The target is a fatty acid-binding protein-like protein from crabs (Eubrachyura): MVQFNGTYKLEKNENLDAFLSKMDVGFMKRKMAGSVKPSVVIEVEGDKWKLVTHTPASTITWDFTLGTEVTLPTNEGREVKAVFTLEGNKLIQRSLTGKEAEVDNVREFTDDAFIMHLTHKESGLKCTRTFKRT

The starting antibody Fv, numbered sequentially along each chain (H: heavy, L: light, target residues unprefixed), is: VH: QVKLVESGGGVVQPGRSLRLSCEASGFTISKNNIHWVRQAPGKGLEWVAVIEISSDNKYYADSVKGRFTISRDNSKNTVFMQMDSLRAEDTAVYYCHRFTIHNNKWEHYWGQGTLVTVSS VL: DIQMTQSPSTLSASVGDRVTITCRASQFGSFYLAWYQQKPGKAPKLLIYKASTLQSGVPSRFSGSGSETHFTLTISSLQPDDVATYYCQENDFAQFTFGQGTKVEIK

Predicted complex (target, then binder):
């Protein structure tokens, strides 16, 4: 069983700028997103998950329960209504509202990392973000 | 009962240094980003610097880069700003500030400020 | 850099008047837009966040609206306690950008 709990730091992005442009994120925010290395602290207790993302401007905490709808802020300054499910080592975010609903979002965990796999459904445009355990 | 208290302001000559402190209570600075924001007399608010939970992640406004250094001491639950090569335009009230978002709720906390005056 | 431009710089109105302050951003995407009230000698106080969401404990006569690059703060019926300077503020991942402020006075 993969351990989810821990602190992870962004190591690399693949295709982030083009993906954020597809998501209508403004130029200055895309520039800043590409230049920062956020940290994510994950705490899991049963079906209850806590993801704390630290960026220079803010600390953004997501508290949610698997299978239960929740409204969350995105790092790009939007709100998303989502349901999370866990399939093996993959945390699947099913976004129900806004531009985020146009995206398949899967966090795939290994012992030392998670990879965020983003796919824009209509265009097939893909982005990956790799977070390493610290 | 989150509280931020700034100290270390005073009157100094141009080219000198000061060290500001921001002591936190009701939360742990090692798990929170802390900002410095300043306000020159009769002027608007200007963001100055931030330190993240990782002690290596520090960001500065262009106006202070290379002169100001933000740091923290987790054992004292205190954030510092070392201000070197001070100039008259650095005269301001300096606030420390905490900003977090928990799901849909924004949390903003400001200290009372500490006055720095740079003059001959 | 993102710039936030407020207008007017100073506003005089009578008690009971409807007051509108505008804020324009130089860039798109101000979902984190906030409005602050600041009285002399005091730290800023958050009024509105996410452009239109009223902070807890703030009187309902305050409201925010707008999207993209154009935002307004409205006081539906100006009260003596509302004499203050008002700032809009946006942040990105790293830094805050404040408008230059609007001073509201009573005639």
């Amino acid at each position: 069983m993969v351990q989810f709990n821990g602190t992870y730091k962004l190591e690399k992005n693949e295709n982030l700028d083009a993906f954020l442009s597809k998501m209508d994120v403004g130029f200055m925010k895309r520039k800043m997103a590409g230049s920062v290395k956020p940290s994510v602290v994950i705490e899991v207790e049963g079906d209850k998950w806590k993801l704390v993302t630290h960026t220079p401007a803010s600390t953004i905490t997501w508290d949610f329960t698997l299978g239960t709808e929740v409204t969350l802020p995105t790092n790009e300054g939007r709100e998303v209504k989502a349901v999370f499910t866990l399939e093996g080592n993959k945390l699947i975010q099913r976004s129900l509202t806004g531009k985020e609903a146009e995206v398949d979002n899967v966090r795939e965990f290994t012992d030392d990392a998670f990879i965020m796999h983003l796919t824009h459904k209509e265009s097939g445009l893909k982005c990956t973000r790799t977070f390493k355990r610290t | 009962q989150v509280k931020l208290v700034e100290s270390g302001g005073g009157v100094v000559q141009p080219g000198r240094s000061l060290r500001l402190s921001c002591e936190a209570s009701g939360f742990t600075i090692s798990k929170n980003n802390i900002h410095w924001v300043r306000q020159a007399p009769g002027k608007g608010l200007e963001w100055v610097a931030v330190i993240e939970i990782s002690s290596d992640n520090k960001y500065y406004a262009d106006s202070v880069k290379g002169r100001f250094t933000i740091s923290r001491d987790n054992s004292k639950n205190t954030v510092f700003m070392q201000m070197d090569s001070l100039r008259a335009e650095d005269t301001a009230v300096y606030y420390c500030h905490r900003f977090t978002i928990h799901n849909n709720k924004w949390e903003h906390y400001w200290g009372q400020g500490t006055l720095v005056t740079v003059s001959s | 850099d993102i710039q936030m431009t407020q207008s007017p710089s100073t506003l005089s109105a009578s008690v009971g008047d409807r007051v509108t302050i505008t804020c324009r951003a130089s860039q798109f995407g101000s979902f984190y837009l906030a409005w602050y009230q600041q009285k002399p000698g005091k730290a800023p106080k958050l009024l509105i966040y996410k452009a239109s969401t009223l902070q807890s404990g703030v009187p309902s006569r305050f409201s925010g609206s707008g999207s993209e690059t154009h935002f307004t703060l409205t006081i539906s019926s100006l009260q003596p306690d509302d004499v203050a300077t008002y700032y809009c503020q946006e942040n990105d991942f790293a830094q805050f950008t404040f408008g230059q402020g609007t001073k509201v006075e009573i005639k």

All structures, and all judgments of whether binding rises, falls or holds, are computed rather than measured.

The first step is L:F31R+L:N91R. L:Phe31 in CDR-L1 rests against Gly77 and Arg78, and L:Asn91 in CDR-L3 against Ala57. Compared with the starting design, the pair is predicted to preserve affinity, and it is not kept. L:Arg91 adds a hydrogen bond to Ser58, but L:Arg31 retains only Gly77 and H:His35 loses its bond to the Ala57 backbone. The gains and losses may cancel.

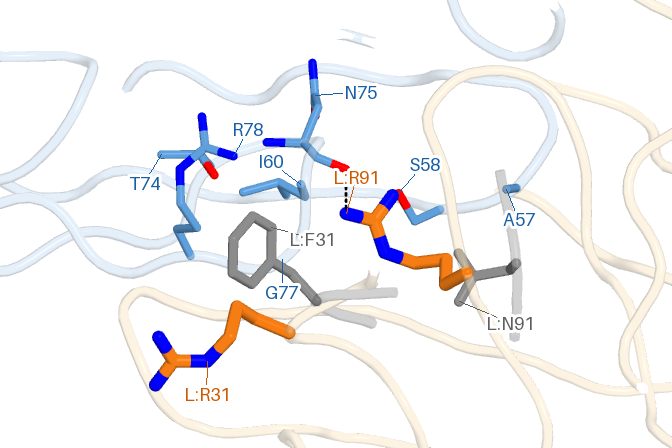
L:N91R and L:F31R near Ala57, Ser58, Gly77 and Arg78, with old side chains gray, new ones orange and target residues blue. Each close-up shows one of several predicted models, with close polar atoms joined by dashes; the text counts only contacts that most of the models share.

In L:S30N+L:F93Y, the original serine grazes Lys29, while the CDR-L3 phenylalanine contacts Met32, Ala33, Val36 and Asn75 and forms a backbone hydrogen bond with Ala57. The predicted result is better binding, and both mutations are carried forward. L:Asn30 remains marginal. L:Tyr93 keeps the ring's contacts, adds Lys29 and hydrogen-bonds to Glu76. A hydroxyl reaching the polar rim of a hydrophobic patch is a plausible explanation, although the tyrosine is not tested alone.

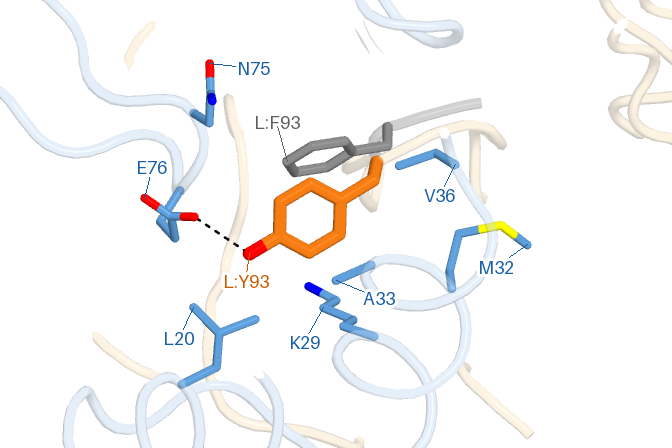
L:F93Y among Lys29, Met32, Ala33, Val36, Asn75 and Glu76.

H:V50K+H:S55R alters CDR-H2, where H:Val50 lies against Pro56 and H:Ser55 has no consistent contact. This variant is expected to bind far less avidly than the best design so far and is discarded. No reliable placement on the target emerges. A long, charged lysine may fit poorly where valine meets the nonpolar proline ring, but the arginine could also contribute.

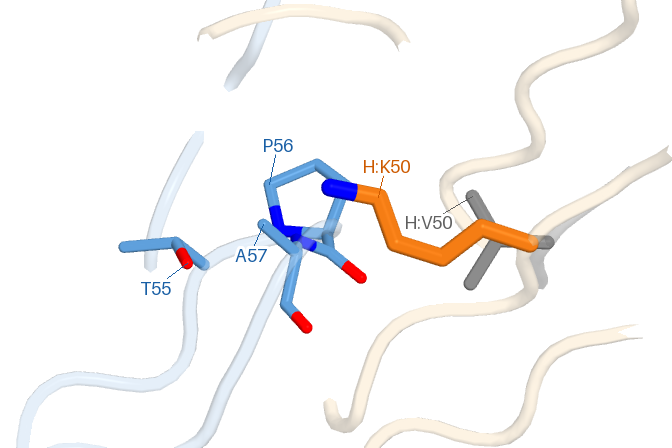
H:V50K laid onto the earlier design's pose, beside Thr55, Pro56 and Ala57.

L:N91S+L:Y93L replaces an asparagine that now only brushes Lys29 and Ala57, and the tyrosine spanning the Lys29–Ala33 helix, Val36, Asn75 and Glu76. It leaves a weaker predicted binder and is dropped. L:Ser91 stays peripheral. L:Leu93 keeps the Ala57 backbone bond but covers only Ala33 and Asn75, and H:Tyr59 loses Val36. Reduced coverage may account for the decline.

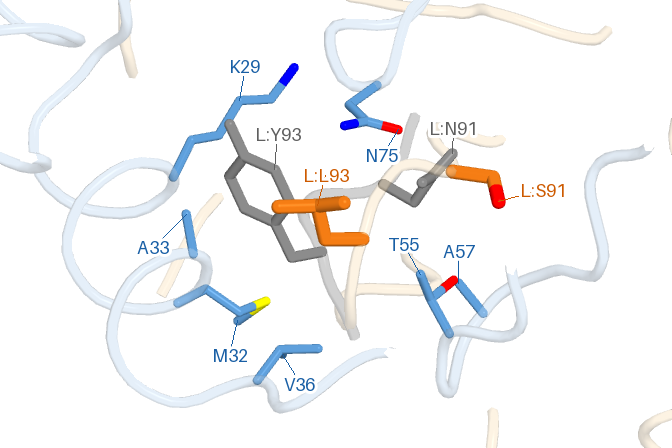
L:Y93L and L:N91S near Met32, Ala33, Val36, Ala57 and Asn75.

Next is H:I53F+H:N104T. H:Ile53 in CDR-H2 contacts His54, and H:Asn104 in CDR-H3 touches Thr71 and hydrogen-bonds to its backbone. Here the prediction is better binding, and both mutations are retained. H:Phe53 stays on His54, H:Thr104 stays on Thr71 without the hydrogen bond, and L:Lys50 gains packing against Glu79. An aromatic ring may suit the histidine, but these contacts do not clearly explain the gain.

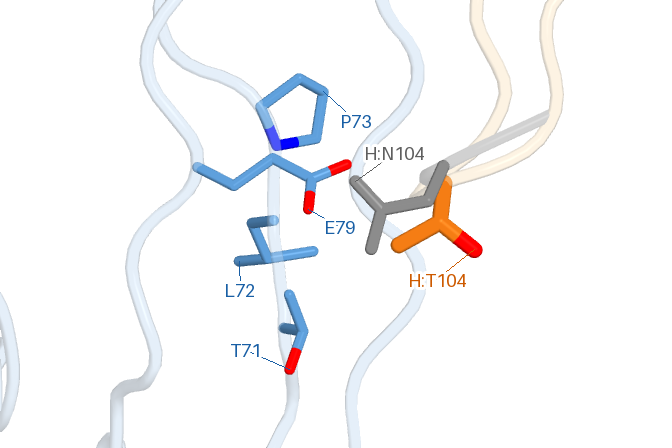
H:N104T beside Thr71, Leu72, Pro73 and Glu79.

H:T104S+L:F28T+L:Y93D changes the threonine on Thr71, a CDR-L1 phenylalanine whose backbone bonds to Gly26, and the tyrosine on the helix. Against the best design so far, it is predicted to reduce affinity sharply and is rejected. H:Ser104 gains a bond to Glu79, but L:Thr28 loses Gly26, and L:Asp93 keeps only Val36 and the Ala57 backbone bond. A short carboxylate probably suits this largely nonpolar patch poorly, though the three effects cannot be separated.

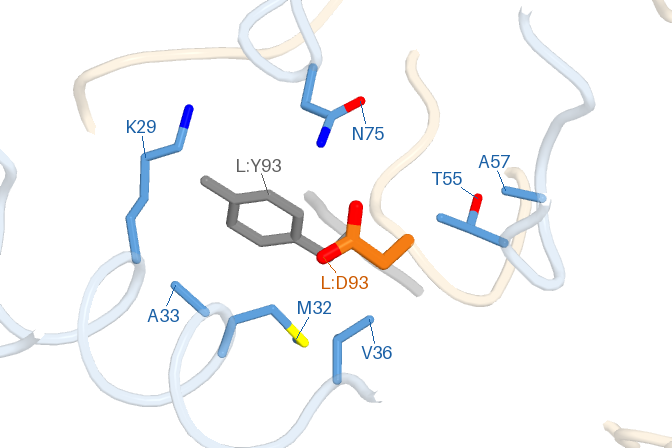
L:Y93D near Lys29, Met32, Ala33, Val36 and Ala57.

In H:E52Y+H:N103Y, the CDR-H2 glutamate lies on Pro56, while the CDR-H3 asparagine bonds to the backbones of Thr61 and Asp63 and touches Leu72. The computed outcome is much worse binding, and neither mutation is kept. The complex cannot be modelled with confidence. Either bulky ring might crowd its site, and tyrosine at H:103 may disrupt the asparagine's close fit along the target strand.

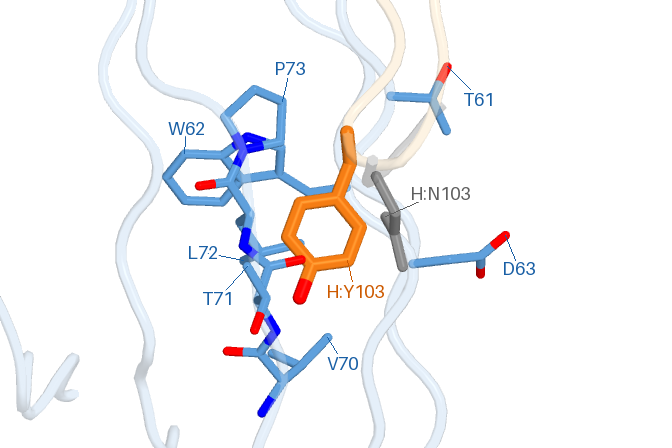
H:N103Y laid onto the earlier design's pose, near Thr61, Asp63 and Leu72.

H:E52S+L:G29A changes the same glutamate on Pro56 and a CDR-L1 glycine that skims Asp24, Lys29 and Glu76. The variant is predicted to bind more avidly and becomes the best design so far. H:Ser52 makes no stable contact and L:Ala29 only grazes Gly77. Nearby, H:Asn33 gains a bond to the Ser58 backbone and L:Phe28 one to Lys29, while a few other contacts lapse. The benefit may be indirect, with serine relieving crowding or alanine restraining its loop.

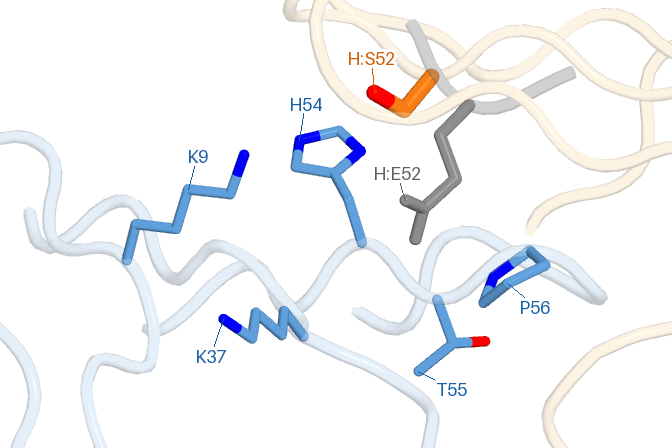
H:E52S near His54, Thr55 and Pro56.

H:F99I+L:Y32F+L:Y93F involves three aromatics: H:Phe99 of CDR-H3 on Ser58, L:Tyr32 of CDR-L1 bonded to the Thr74 backbone, and L:Tyr93 on the helix. It leaves an equally good predicted binder and is not adopted. H:Ile99 makes only faint contacts, L:Phe32 trades Thr74 for Ile60, and L:Phe93 still covers Met32, Ala33 and Asn75. Both hydroxyls appear dispensable here, where L:Tyr93 already lacks its Glu76 bond.

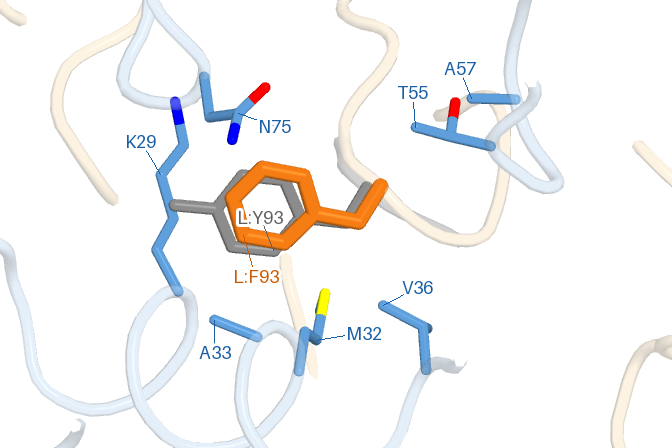
L:Y93F near Met32, Ala33, Val36 and Asn75.

In H:H102S+L:F96D, the CDR-H3 histidine touches Thr61 and hydrogen-bonds to Asp63, while the CDR-L3 phenylalanine is at the fringe of Ala57. This variant is modelled as binding far worse, so it is set aside. H:Ser102 reaches only Thr61, and H:Asn103 also loses its packing on Asp63. Losing that polar anchor may be costly. L:Asp96 adds no contact and may put a charge where the two variable domains usually pack together.

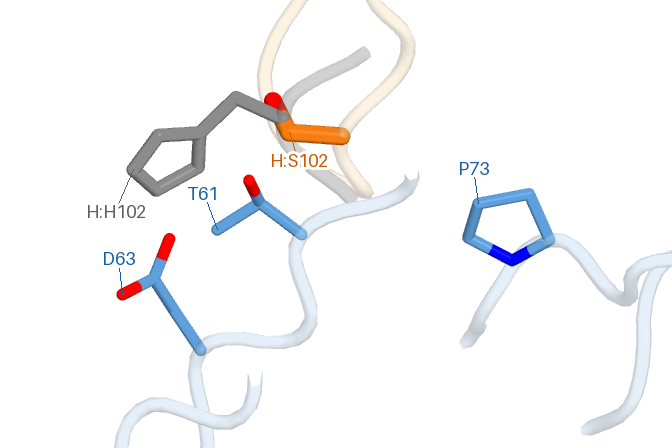
H:H102S beside Thr61, Asp63 and Pro73.

H:F53Y+L:F28L+L:F31M replaces three phenylalanines. H:Phe53 now contacts Ser39, Val41 and His54, L:Phe28 contacts Gly77 and Arg78, and L:Phe31 contacts Pro73, Gly77 and Glu79. Relative to the best design so far, the set is predicted to reduce affinity and is not retained. H:Tyr53 loses Ser39, L:Leu28 shifts to Asp24, and L:Met31 exchanges Pro73 for Arg78. Flat rings may cover the surface around Gly77 better than these aliphatic chains.

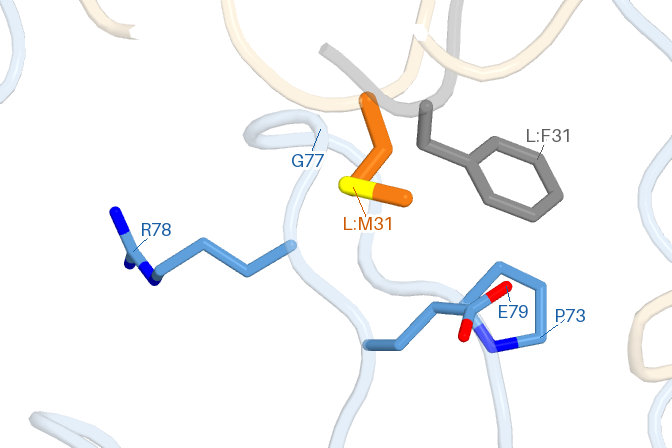
L:F31M against Pro73, Gly77, Arg78 and Glu79.

In H:D56Q+H:F99Y+L:F31Y, the CDR-H2 aspartate lightly touches Lys9, H:Phe99 sits on Ser58, and L:Phe31 lies across Pro73, Gly77 and Glu79. The expected result is worse binding, and the mutations are dropped. H:Gln56 hydrogen-bonds to Lys9, H:Tyr99 stays on Ser58, and L:Tyr31 adds Arg78, while L:Phe28 loses Gly77 and Arg78. The added contacts may not repay that loss or the removal of a negative charge near Lys9.

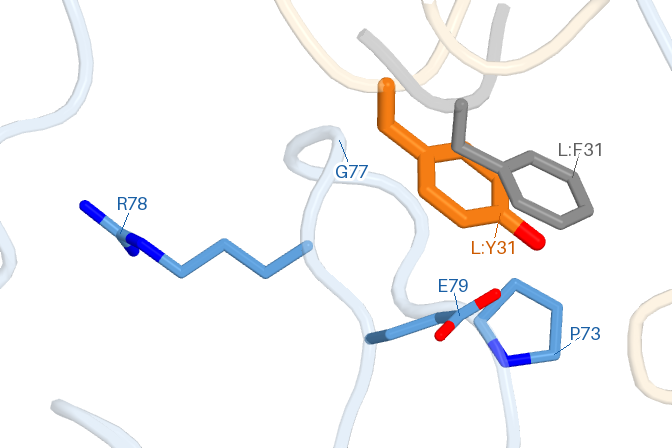
L:F31Y against Pro73, Gly77, Arg78 and Glu79.

L:F28L+L:N91V+L:Y93S changes the residues resting on Gly77 and Arg78, on Ala57, and on the helix, respectively. This variant is predicted to bind less avidly than the best design so far and is rejected. All three new residues make only glancing contacts, and the backbone bond from L:93 to Ala57 disappears. Removing two large rings probably leaves too little surface buried.

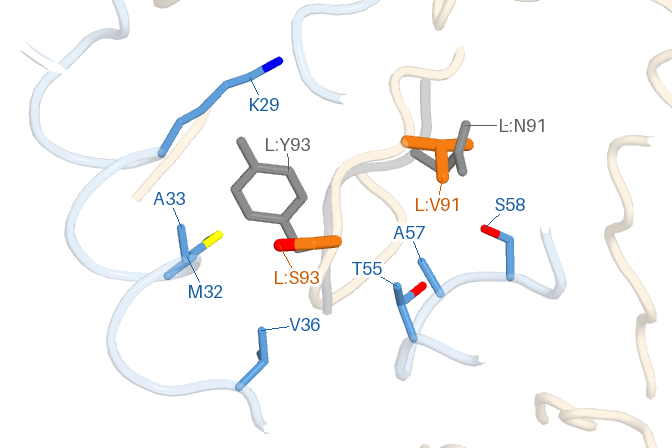
L:Y93S and L:N91V near Met32, Val36, Ala57 and Ser58.

In H:N33G+H:N57E+H:F99L, H:Asn33 of CDR-H1 bonds to the Thr55 and Ser58 backbones, H:Asn57 of CDR-H2 skirts Lys9, Lys37 and Ser39, and H:Phe99 contacts Ser58. The combination leaves a stronger predicted binder and is carried forward. H:Gly33 gives up both bonds, but H:Glu57 contacts Val36, Lys37 and Pro56 and bonds to the Lys37 backbone. H:Leu99 adds a backbone bond with Thr59, H:Ser52 meets Pro56, and H:Tyr59 reaches Met32 and Val36. Less bulk at H:33 and H:99 may let the heavy chain settle closer, while the longer, acidic glutamate suits a lysine-bearing surface.

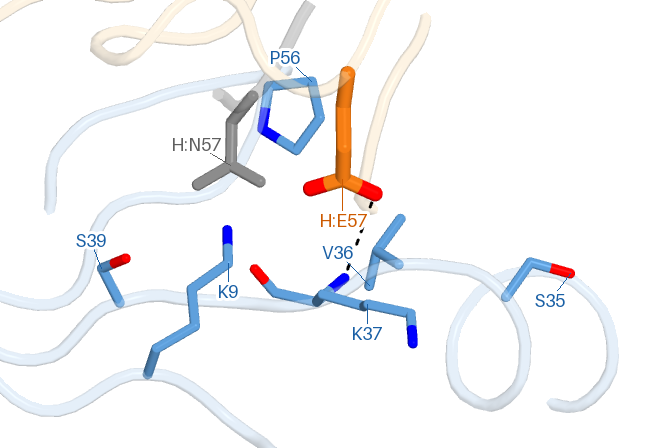
H:N57E near Lys9, Val36, Lys37 and Pro56.

L:E90S+L:Y93L changes a CDR-L3 glutamate salt-bridged to Lys29 and the tyrosine contacting Met32, Ala33, Val36, Asn75 and Glu76. It is computed to bind about the same, and it is not adopted. L:Ser90 has no lasting contact. L:Leu93 loses Met32 and Glu76 but keeps Ala33, Val36, Asn75 and the backbone bonds to Thr55 and Ala57. Leucine covers more here than in the earlier L:N91S+L:Y93L variant, which may explain why it is tolerated, and the salt bridge seems nonessential.

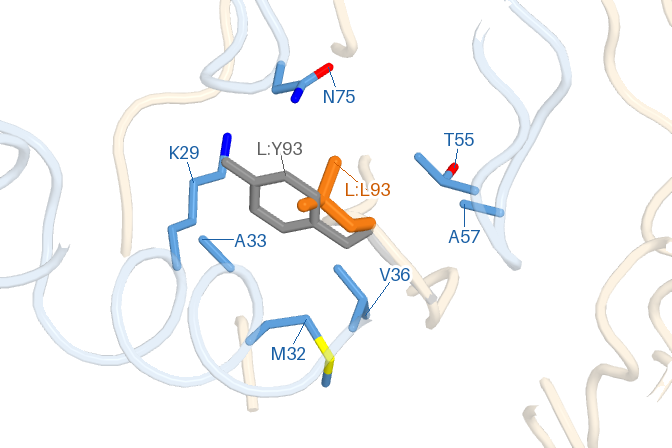
L:Y93L near Met32, Ala33, Val36, Thr55, Ala57 and Asn75.

The best design overall carries H:N33G+H:E52S+H:I53F+H:N57E+H:F99L+H:N104T+L:G29A+L:S30N+L:F93Y. It has a confidently modelled interface and is predicted to bind far better than the start: VH: QVKLVESGGGVVQPGRSLRLSCEASGFTISKNGIHWVRQAPGKGLEWVAVISFSSDEKYYADSVKGRFTISRDNSKNTVFMQMDSLRAEDTAVYYCHRLTIHNTKWEHYWGQGTLVTVSS VL: DIQMTQSPSTLSASVGDRVTITCRASQFANFYLAWYQQKPGKAPKLLIYKASTLQSGVPSRFSGSGSETHFTLTISSLQPDDVATYYCQENDYAQFTFGQGTKVEIK

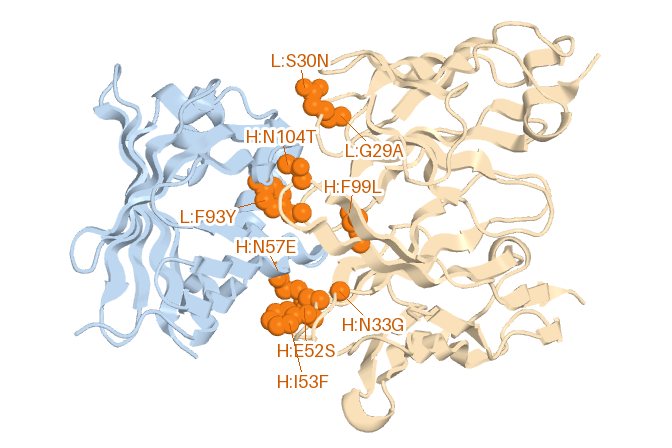
The whole final complex, with the target pale blue, the binder pale orange and side chains that differ from the start shown as orange spheres.

The predictions favor a binder that runs CDR-H3 along the target's Thr59–Asp63 strand, with backbone bonds from H:Leu99, H:Ile101 and H:Asn103 and a hydrogen bond from H:His102 to Asp63. Around Pro56, they favor compact residues at H:33, H:50 and H:52. Beside these, phenylalanine at H:53 meets His54, and acidic side chains at H:56 and H:57 face Lys9 and Lys37. In the light chain, they favor a large hydrophobic side chain at L:93, preferably aromatic, over Met32, Ala33 and Val36, and phenylalanines at L:28 and L:31 around Gly77.

They disfavor small or acidic residues at L:93, loss of the L:28 ring, lysine at H:50, tyrosine at H:52 or H:103, serine at H:102 and aspartate at L:96. Because every step combines mutations, each of these single-position preferences remains an inference.